The target is a metallopeptidase family protein from a Chloroflexota bacterium.

Target sequence (residues carry no prefix): MPLRLDRDEFEKMVSLALDELPDWVREHMNNVAVTLALWPSREQLDSVGARHRGSLLGLYEGIPLTRRGRGYYLTPPDRITLFQRPLERHAGSRSHLVELIRDTIVHEVAHHFGLSDDHLRELNR

Starting antibody Fv (H: heavy, L: light, each numbered sequentially): VH: EVQLVESGAEVVKPGASVKMSCKASGYTFTSRRMHWIKQTPGQGLEWIGAIYPETGSTSYTQKFKVKATLTSDKSSSTAYMQLSSLTSEDSAVYFCARLSDSPFSYIDYWGQGTSVTVSS VL: DIVMTQSPASLTVSLGQRATISCRASKSVKFLGINFLHWYQQRPGQPPKLLIYLASNLQSGVPARFNGSGSGTDFTLNIHPVEEEDAATYYCQHDAMYPPTFGSGTKLEIK

Here is the predicted structure of the unmutated complex.
């Protein structure tokens, strides 16, 4: 049977996943909000070129600080939205769901900040 | 130059509490999580938890969730750890340690350690 | 929790020879091509000092005779040639996920 959790149960799984995040992810999330939705919107799918709403598990959204000049109001924090129904469809159990949520957040942060082995080599000149 | 200066050695009775400090200098204290690590001869190095000084947000291992309380004071650039309900098993050296500037955030500096001895 | 297993627990090496220290993780600590594994040196009466970060990168000020290698679950610290100042305990540590954990340590003695 596919997982189907109520909102409170899903929020508990998200909380467990957040507790396992490593430092390098946490250090990139200090001004990042985690939000929940049942499904991605058409606009969110279009932003990443996804054709099927069930394939998008999470999405990092934000505006680079370099677009704001000094003296403007602070922009809202960046956000990572987790999509509940796609995540539940891909997970086979509650423990797999926690792992999948964690991995989704890690991948969104890594991708958004361009973190890779090549990036590390450039920093080590 | 980064420095982490920990408070002095403590000798305490079973059942008491102790609060130790870690004063940071040479970097922006609020921009990096501070870690706390226990060292004993028989169990080596154990991670206790971390605090993000900007918000006061904390994380702990299950083993230390009740034993340890992490706090910080932004104005003095000082992190604190309180250990409660002390037993002989809490006798150890306790380190504070900070994360590097690297995007991959590994520990790169350790304080000199605070020795805690629990004796009757 | 990821368990870090070091071997040997203790090692005695002649001055100028090679010391080899092994570290094994119970789960892969590699993510996106990056190995979240670090090596620390602790001399008697001192705090740990970072030697090698992300498996193979030498920390600033650490001599080139220290070398880290390995990937995924199996990692090695090599010291060649061994010098008297290398007498210390060496720890591997991962931070691939919370909680970060340490190996049990390898004590290096010079004869």
């Amino acid at each position: 049977m596919p997982l189907r959790l109520d909102r409170d149960e899903f929020e508990k799984m998200v909380s467990l996943a957040l507790d396992e995040l490593p430092d390098w992810v946490r250090e990139h999330m200090n001004n990042v909000a985690v939000t929940l939705a049942l499904w991605p919107s058409r606009e969110q799918l279009d932003s990443v070129g996804a054709r099927h709403r069930g394939s998008l598990l999470g999405l990092y959204e934000g505006i680079p600080l370099t677009r704001r000049g000094r003296g403007y109001y602070l922009t809202p924090p960046d956000r990572i939205t987790l999509f509940q129904r796609p995540l539940e469809r891909h997970a086979g159990s509650r423990s797999h769901l926690v792992e999948l949520i964690r991995d989704t957040i890690v991948h969104e942060v890594a991708h958004h900040f361009g973190l890779s082995d090549d990036h590390l080599r450039e920093l080590n000149r | 130059e980064v420095q982490l200066v920990e408070s002095g050695a403590e000798v305490v009775k079973p059942g008491a509490s102790v609060k130790m400090s870690c004063k940071a200098s040479g970097y922006t204290f609020t921009s990096r999580r501070m870690h706390w690590i226990k060292q004993t001869p028989g169990q080596g190095l154990e991670w206790i938890g971390a605090i993000y000084p900007e918000t006061g947000s904390t994380s702990y291992t299950q083993k230390f969730k009740v034993k340890a309380t992490l706090t910080s004071d932004k104005s003095s650039s000082t992190a604190y750890m309180q250990l409660s309900s002390l037993t002989s098993e809490d006798s150890a050296v306790y380190f504070c340690a900070r994360l590097s500037d690297s995007p991959f955030s590994y520990i790169d500096y350790w304080g000199q350690g605070t020795s805690v001895t629990v004796s009757s | 929790d990821i368990v870090m297993t070091q071997s040997p627990a203790s090692l005695t090496v002649s001055l100028g020879q090679r010391a080899t220290i092994s570290c094994r993780a119970s789960k892969s600590v590699k993510f996106l091509g990056i190995n979240f594994l670090h090596w620390y040196q602790q001399r008697p009466g001192q705090p740990p000092k970072l030697l090698i970060y992300l498996a193979s990168n030498l920390q600033s000020g650490v001599p080139a005779r220290f070398n880290g290698s390995g990937s995924g679950t199996d990692f090695t610290l090599n010291i060649h040639p061994v010098e008297e100042e290398d007498a210390a305990t060496y720890y591997c540590q991962h931070d691939a996920m919370y909680p970060p954990t340490f190996g049990s340590g390898t004590k290096l003695e010079i004869k």

All structures and binding outcomes here are computed rather than measured.

In the first trial, the L:Tyr98→Phe variant is predicted to bind far worse than the starting design, the initial reference. This CDR-L3 tyrosine lies against Glu20, Asp23 and Arg26 and hydrogen-bonds to Asp23. Without its hydroxyl the binder cannot be placed reliably, suggesting that Asp23 needs a polar partner here.

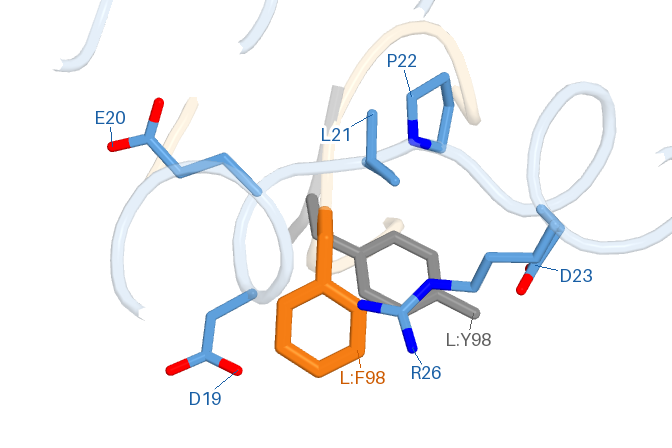
L:Tyr98→Phe, with the old side chain gray, the new one orange and target residues including Glu20, Asp23 and Arg26 blue. These views use one predicted model apiece and draw its polar contacts as dashes; the text follows the consensus of the predictions, so the two can differ.

The binder bearing L:Tyr53→Leu underperforms the reference in the prediction. The framework tyrosine only grazes Asn124, and leucine makes no lasting contact. The cost may be indirect, since hydrogen bonds shift elsewhere, with H:His35 losing its bond to Asp23.

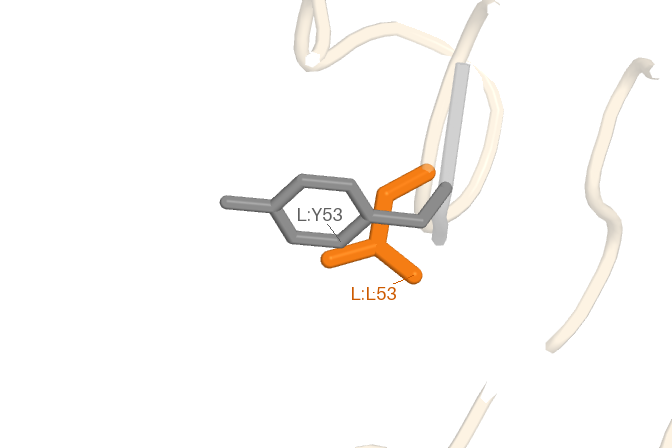
L:Tyr53→Leu, with the old binder laid onto the new pose and no target residue close enough to draw.

When H:Phe104→Glu and L:Leu32→Val are modeled together, the complex is greatly destabilized. The CDR-H3 phenylalanine rests on Leu115 and Leu120, while the CDR-L1 leucine only skims the target. No dependable binding mode remains. A charge beside those target leucines is plausibly costly, but neither mutation is tested alone.

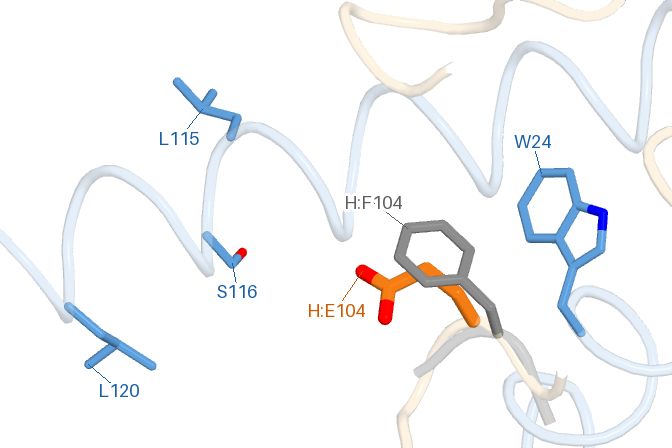
H:Phe104→Glu beside target Trp24, Leu115 and Leu120.

L:Leu32→Tyr with L:Phe36→Trp is predicted to leave a much poorer binder. In the reference, L:Phe36 meets Trp24 and L:Leu32 sits near His107 and Ala110. Enlarging both CDR-L1 residues may crowd the interface, though the resulting structure is too uncertain to show this.

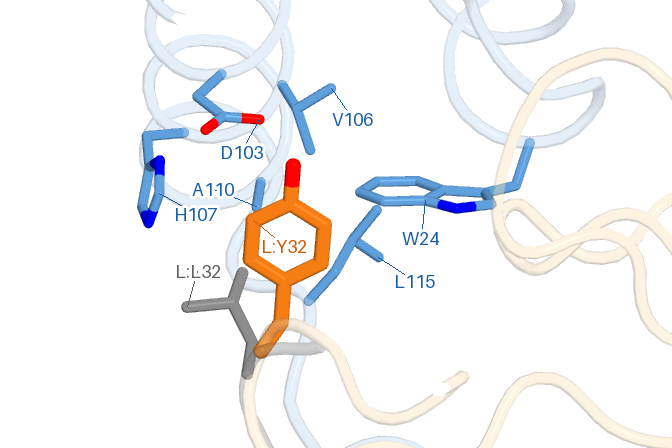
L:Leu32→Tyr laid onto the earlier pose, near target Trp24, His107 and Ala110.

The L:Met97→His variant is expected to bind far worse. The CDR-L3 methionine lies along Glu20, and histidine yields no convincing complex. Its rigid ring may be a poor substitute for a flexible chain.

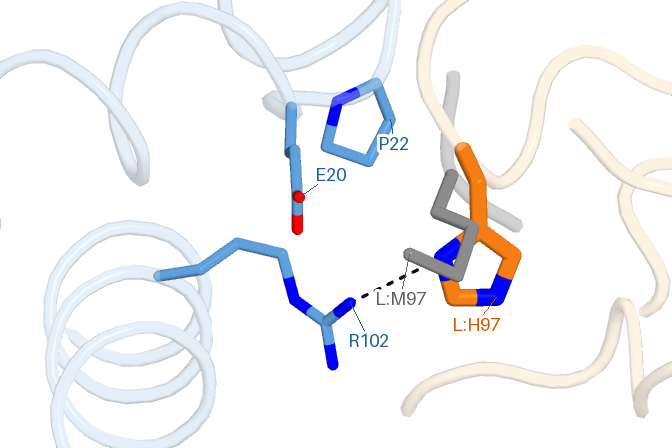
L:Met97→His with target Glu20, Pro22 and Arg102.

The binder bearing L:Tyr98→Arg is predicted to outperform the reference, and replaces it. Arginine keeps the backbone hydrogen bond to Glu20 and turns the hydrogen bond with Asp23 into a salt bridge. That pairing appears to outweigh both the nearby positive charge of Arg26 and the lost bond between H:Ser59 and Arg26.

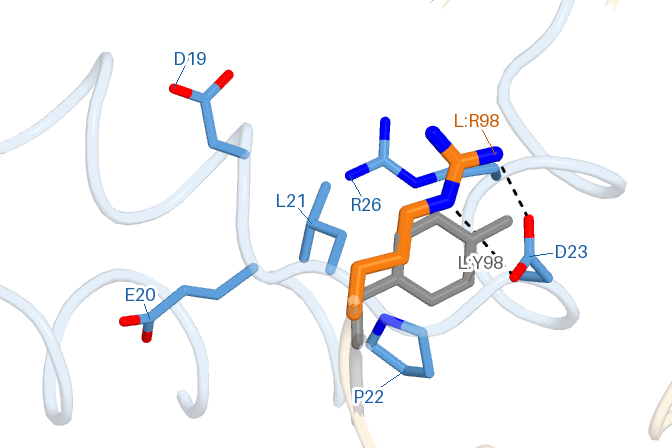
L:Tyr98→Arg among target Glu20, Asp23 and Arg26.

Modeling H:Arg32→Asn with H:Phe104→Leu strongly destabilizes the complex. In CDR-H1, asparagine gives up the arginine's contact with Glu27. In CDR-H3, leucine retains Trp24 and Leu120 but no longer reaches Leu115. Either shortened side chain could be responsible.

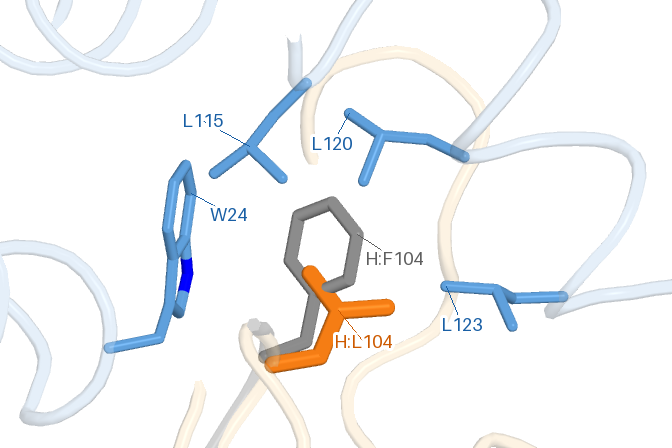
H:Phe104→Leu with target Trp24, Leu115 and Leu120.

Against the reference, L:Leu54→Phe plus L:Met97→Gln is predicted to weaken binding. The new CDR-L2 ring reaches Leu123, while glutamine trades packing against Glu20 for a hydrogen bond to Arg102. Leaving Glu20 may cost more than these contacts repay, although the two effects cannot be separated.

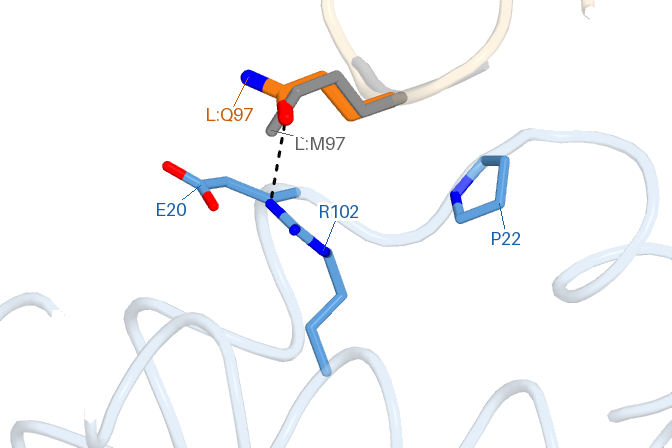
L:Met97→Gln near target Glu20 and Arg102.

The L:Ala96→Val variant binds worse in the model. Both residues merely brush Pro22 from CDR-L3, and L:Phe31 actually gains packing against Asp103 and Val106. The contacts do not explain the decline.

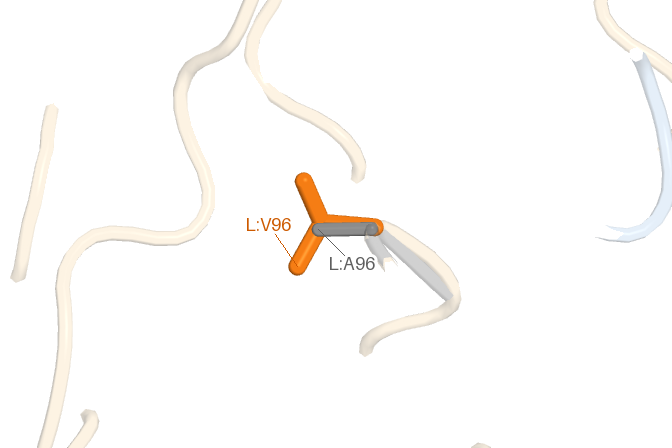
L:Ala96→Val, with no target residue near enough to show.

The binder bearing H:His35→Tyr and L:Asp95→Ile falls far below the reference in predicted binding. The CDR-H1 histidine sits against Asp23, whereas the CDR-L3 aspartate hardly reaches Pro22. The variant has no trustworthy placement. Tyrosine may be too bulky beside Asp23, or isoleucine may disturb its loop.

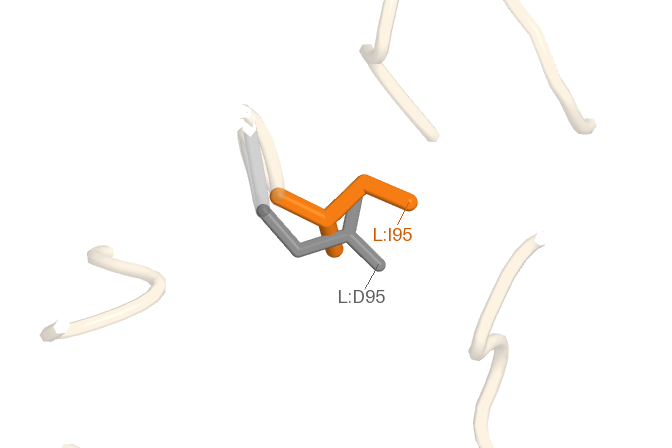
L:Asp95→Ile laid onto the earlier pose, with no target residue within drawing range.

When H:Pro103→Glu is modeled, the stability of the complex is essentially unaffected, and the reference stays. Both residues contact Leu115 and make a backbone hydrogen bond to His28. That bond needs no particular side chain, which may explain the tolerance at this CDR-H3 position.

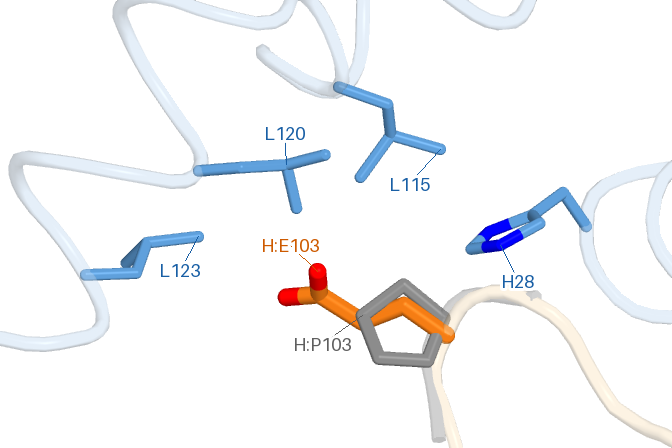
H:Pro103→Glu beside target His28 and Leu115.

H:Ser105→Tyr with the reversion L:Arg98→Tyr is predicted to give a far poorer binder. The CDR-H3 tyrosine adds Glu27 and His28 to the serine's contact with Trp24, but the salt bridge from L:98 to Asp23 reverts to a hydrogen bond. The earlier comparison at L:98 suggests that the reversion explains some of the loss, and bulk at H:105 may add to it.

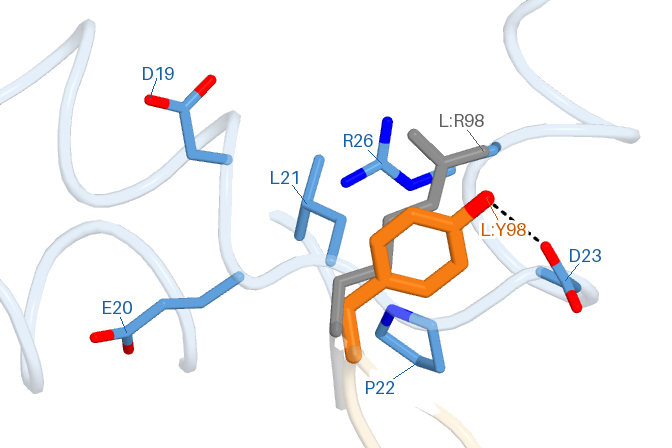
L:Arg98→Tyr with target Glu20, Asp23 and Arg26.

The variant combining H:Ser105→Ala and L:Met97→Arg is predicted to bind better and becomes the reference, with L:Arg98 retained. Alanine touches Glu27 as well as Trp24. The new arginine replaces simple packing against Glu20 with a salt bridge, despite lying near Arg102. Both a small nonpolar group and a complementary charge plausibly help, but their shares are unknown.

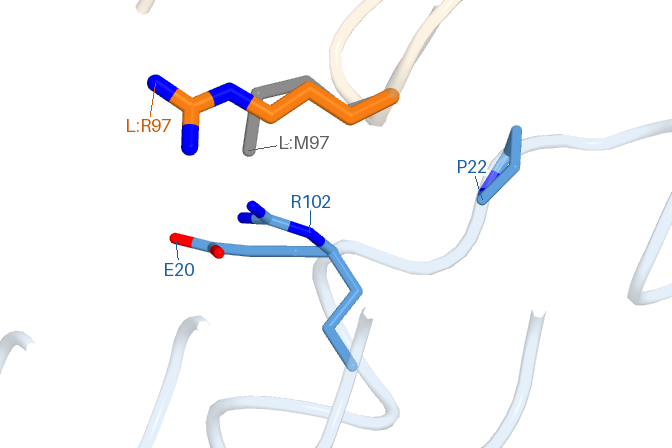
L:Met97→Arg near target Glu20, Pro22 and Arg102.

The binder bearing L:Phe36→Tyr and L:Arg97→Lys is computed to underperform the reference. Tyrosine still meets Trp24, although H:Phe104 loses its contact there. Lysine drops the Glu20 salt bridge yet stays near Arg102, so it may keep the repulsion without the compensation. The added hydroxyl could also contribute.

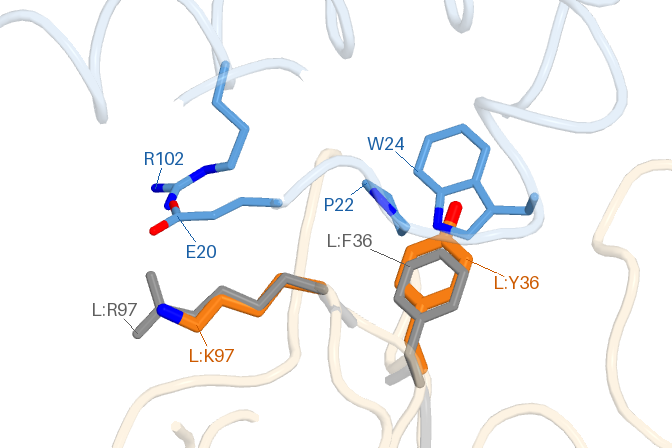
L:Arg97→Lys and L:Phe36→Tyr with target Glu20, Trp24 and Arg102.

With H:Arg33→Asn and H:Pro103→Glu, the modeled complex is greatly destabilized. The CDR-H1 arginine holds Glu27 through packing, a salt bridge and a backbone hydrogen bond, and also bonds to Asn30. Asparagine offers only hydrogen bonding to Glu27, while glutamate loosens the contact with Leu115. Since H:Pro103→Glu alone is neutral on an earlier reference, losing the arginine is the likelier cause.

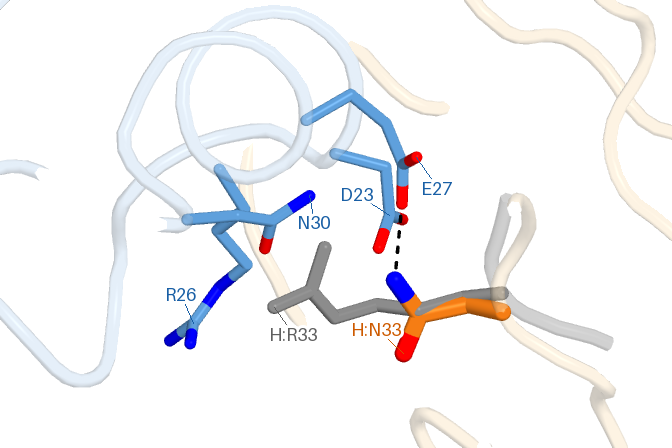
H:Arg33→Asn beside target Arg26, Glu27 and Asn30.

H:Ser31→Glu with L:Leu32→Ile is predicted to leave binding about unchanged, and neither is kept. The CDR-H1 glutamate, like serine, stays at the fringe near Glu27. Isoleucine exchanges His107 for Trp24 and Ala110, apparently an even trade.

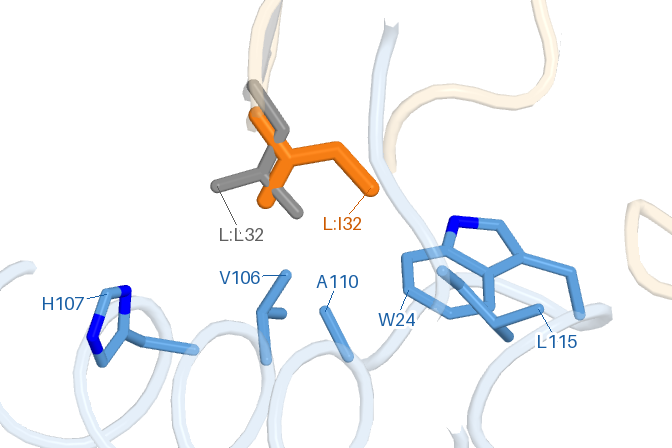
L:Leu32→Ile among target Trp24, His107 and Ala110.

The variant with H:Tyr52→Asn and H:Leu99→Tyr is expected to bind far worse. In CDR-H2, asparagine loses the tyrosine's packing and hydrogen bond with Asn30. In CDR-H3, the new ring meets Asp23 rather than Glu27, and H:Arg32 and H:Arg33 also lose contacts with Glu27. Together the mutations seem to loosen the heavy chain's hold on Glu27 and Asn30.

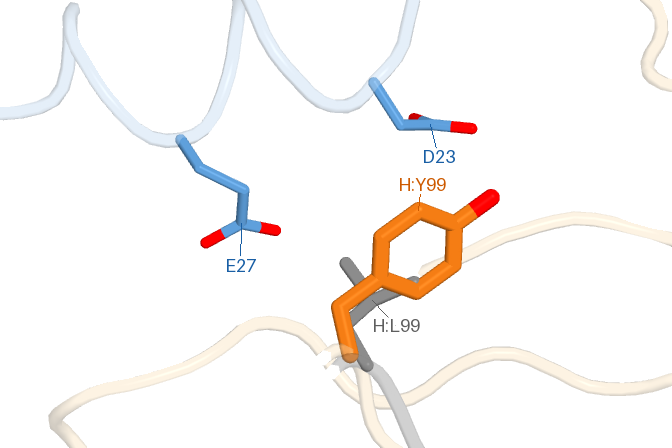
H:Leu99→Tyr with target Asp23 and Glu27.

The best design carries H:Ser105→Ala, L:Met97→Arg and L:Tyr98→Arg. It is predicted to bind far better than the start, with moderate confidence in the modeled interface.

Final sequence: VH: EVQLVESGAEVVKPGASVKMSCKASGYTFTSRRMHWIKQTPGQGLEWIGAIYPETGSTSYTQKFKVKATLTSDKSSSTAYMQLSSLTSEDSAVYFCARLSDSPFAYIDYWGQGTSVTVSS VL: DIVMTQSPASLTVSLGQRATISCRASKSVKFLGINFLHWYQQRPGQPPKLLIYLASNLQSGVPARFNGSGSGTDFTLNIHPVEEEDAATYYCQHDARRPPTFGSGTKLEIK

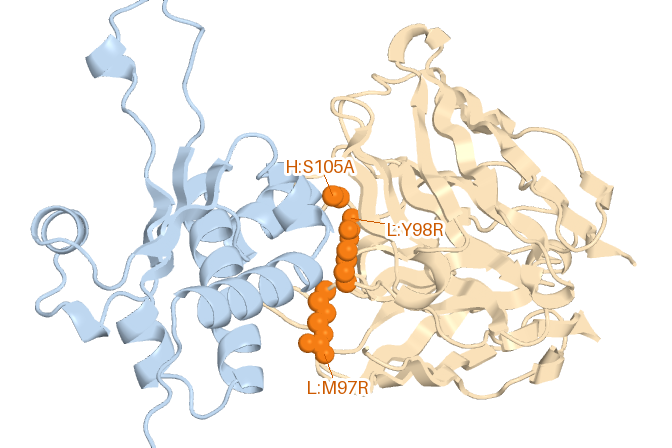
The whole final complex, with the target pale blue, the binder pale orange and the mutated side chains as orange spheres.

The predictions favor arginines facing the target's acidic residues: L:Arg97 at Glu20, L:Arg98 at Asp23 and H:Arg33 at Glu27. The evidence is cleanest for L:Arg98, whose benefit appears in isolation. Around these, the favored design keeps H:His35 at Asp23, H:Arg32 and H:Leu99 against Glu27, and H:Tyr52 bonded to Asn30.

At the hydrophobic surface around Trp24 and Leu115, the predictions favor phenylalanines at H:104 and L:36 and a small residue at H:105, though all of this rests on paired mutations. H:31, H:103 and L:32 tolerate some change without predicted gain. The models argue against a nonpolar ring at L:98, histidine at L:97, and combinations that shorten the side chains holding Glu27 and Asn30. Even positions with little target contact call for care, since leucine at L:53 and valine at L:96 each weaken predicted binding.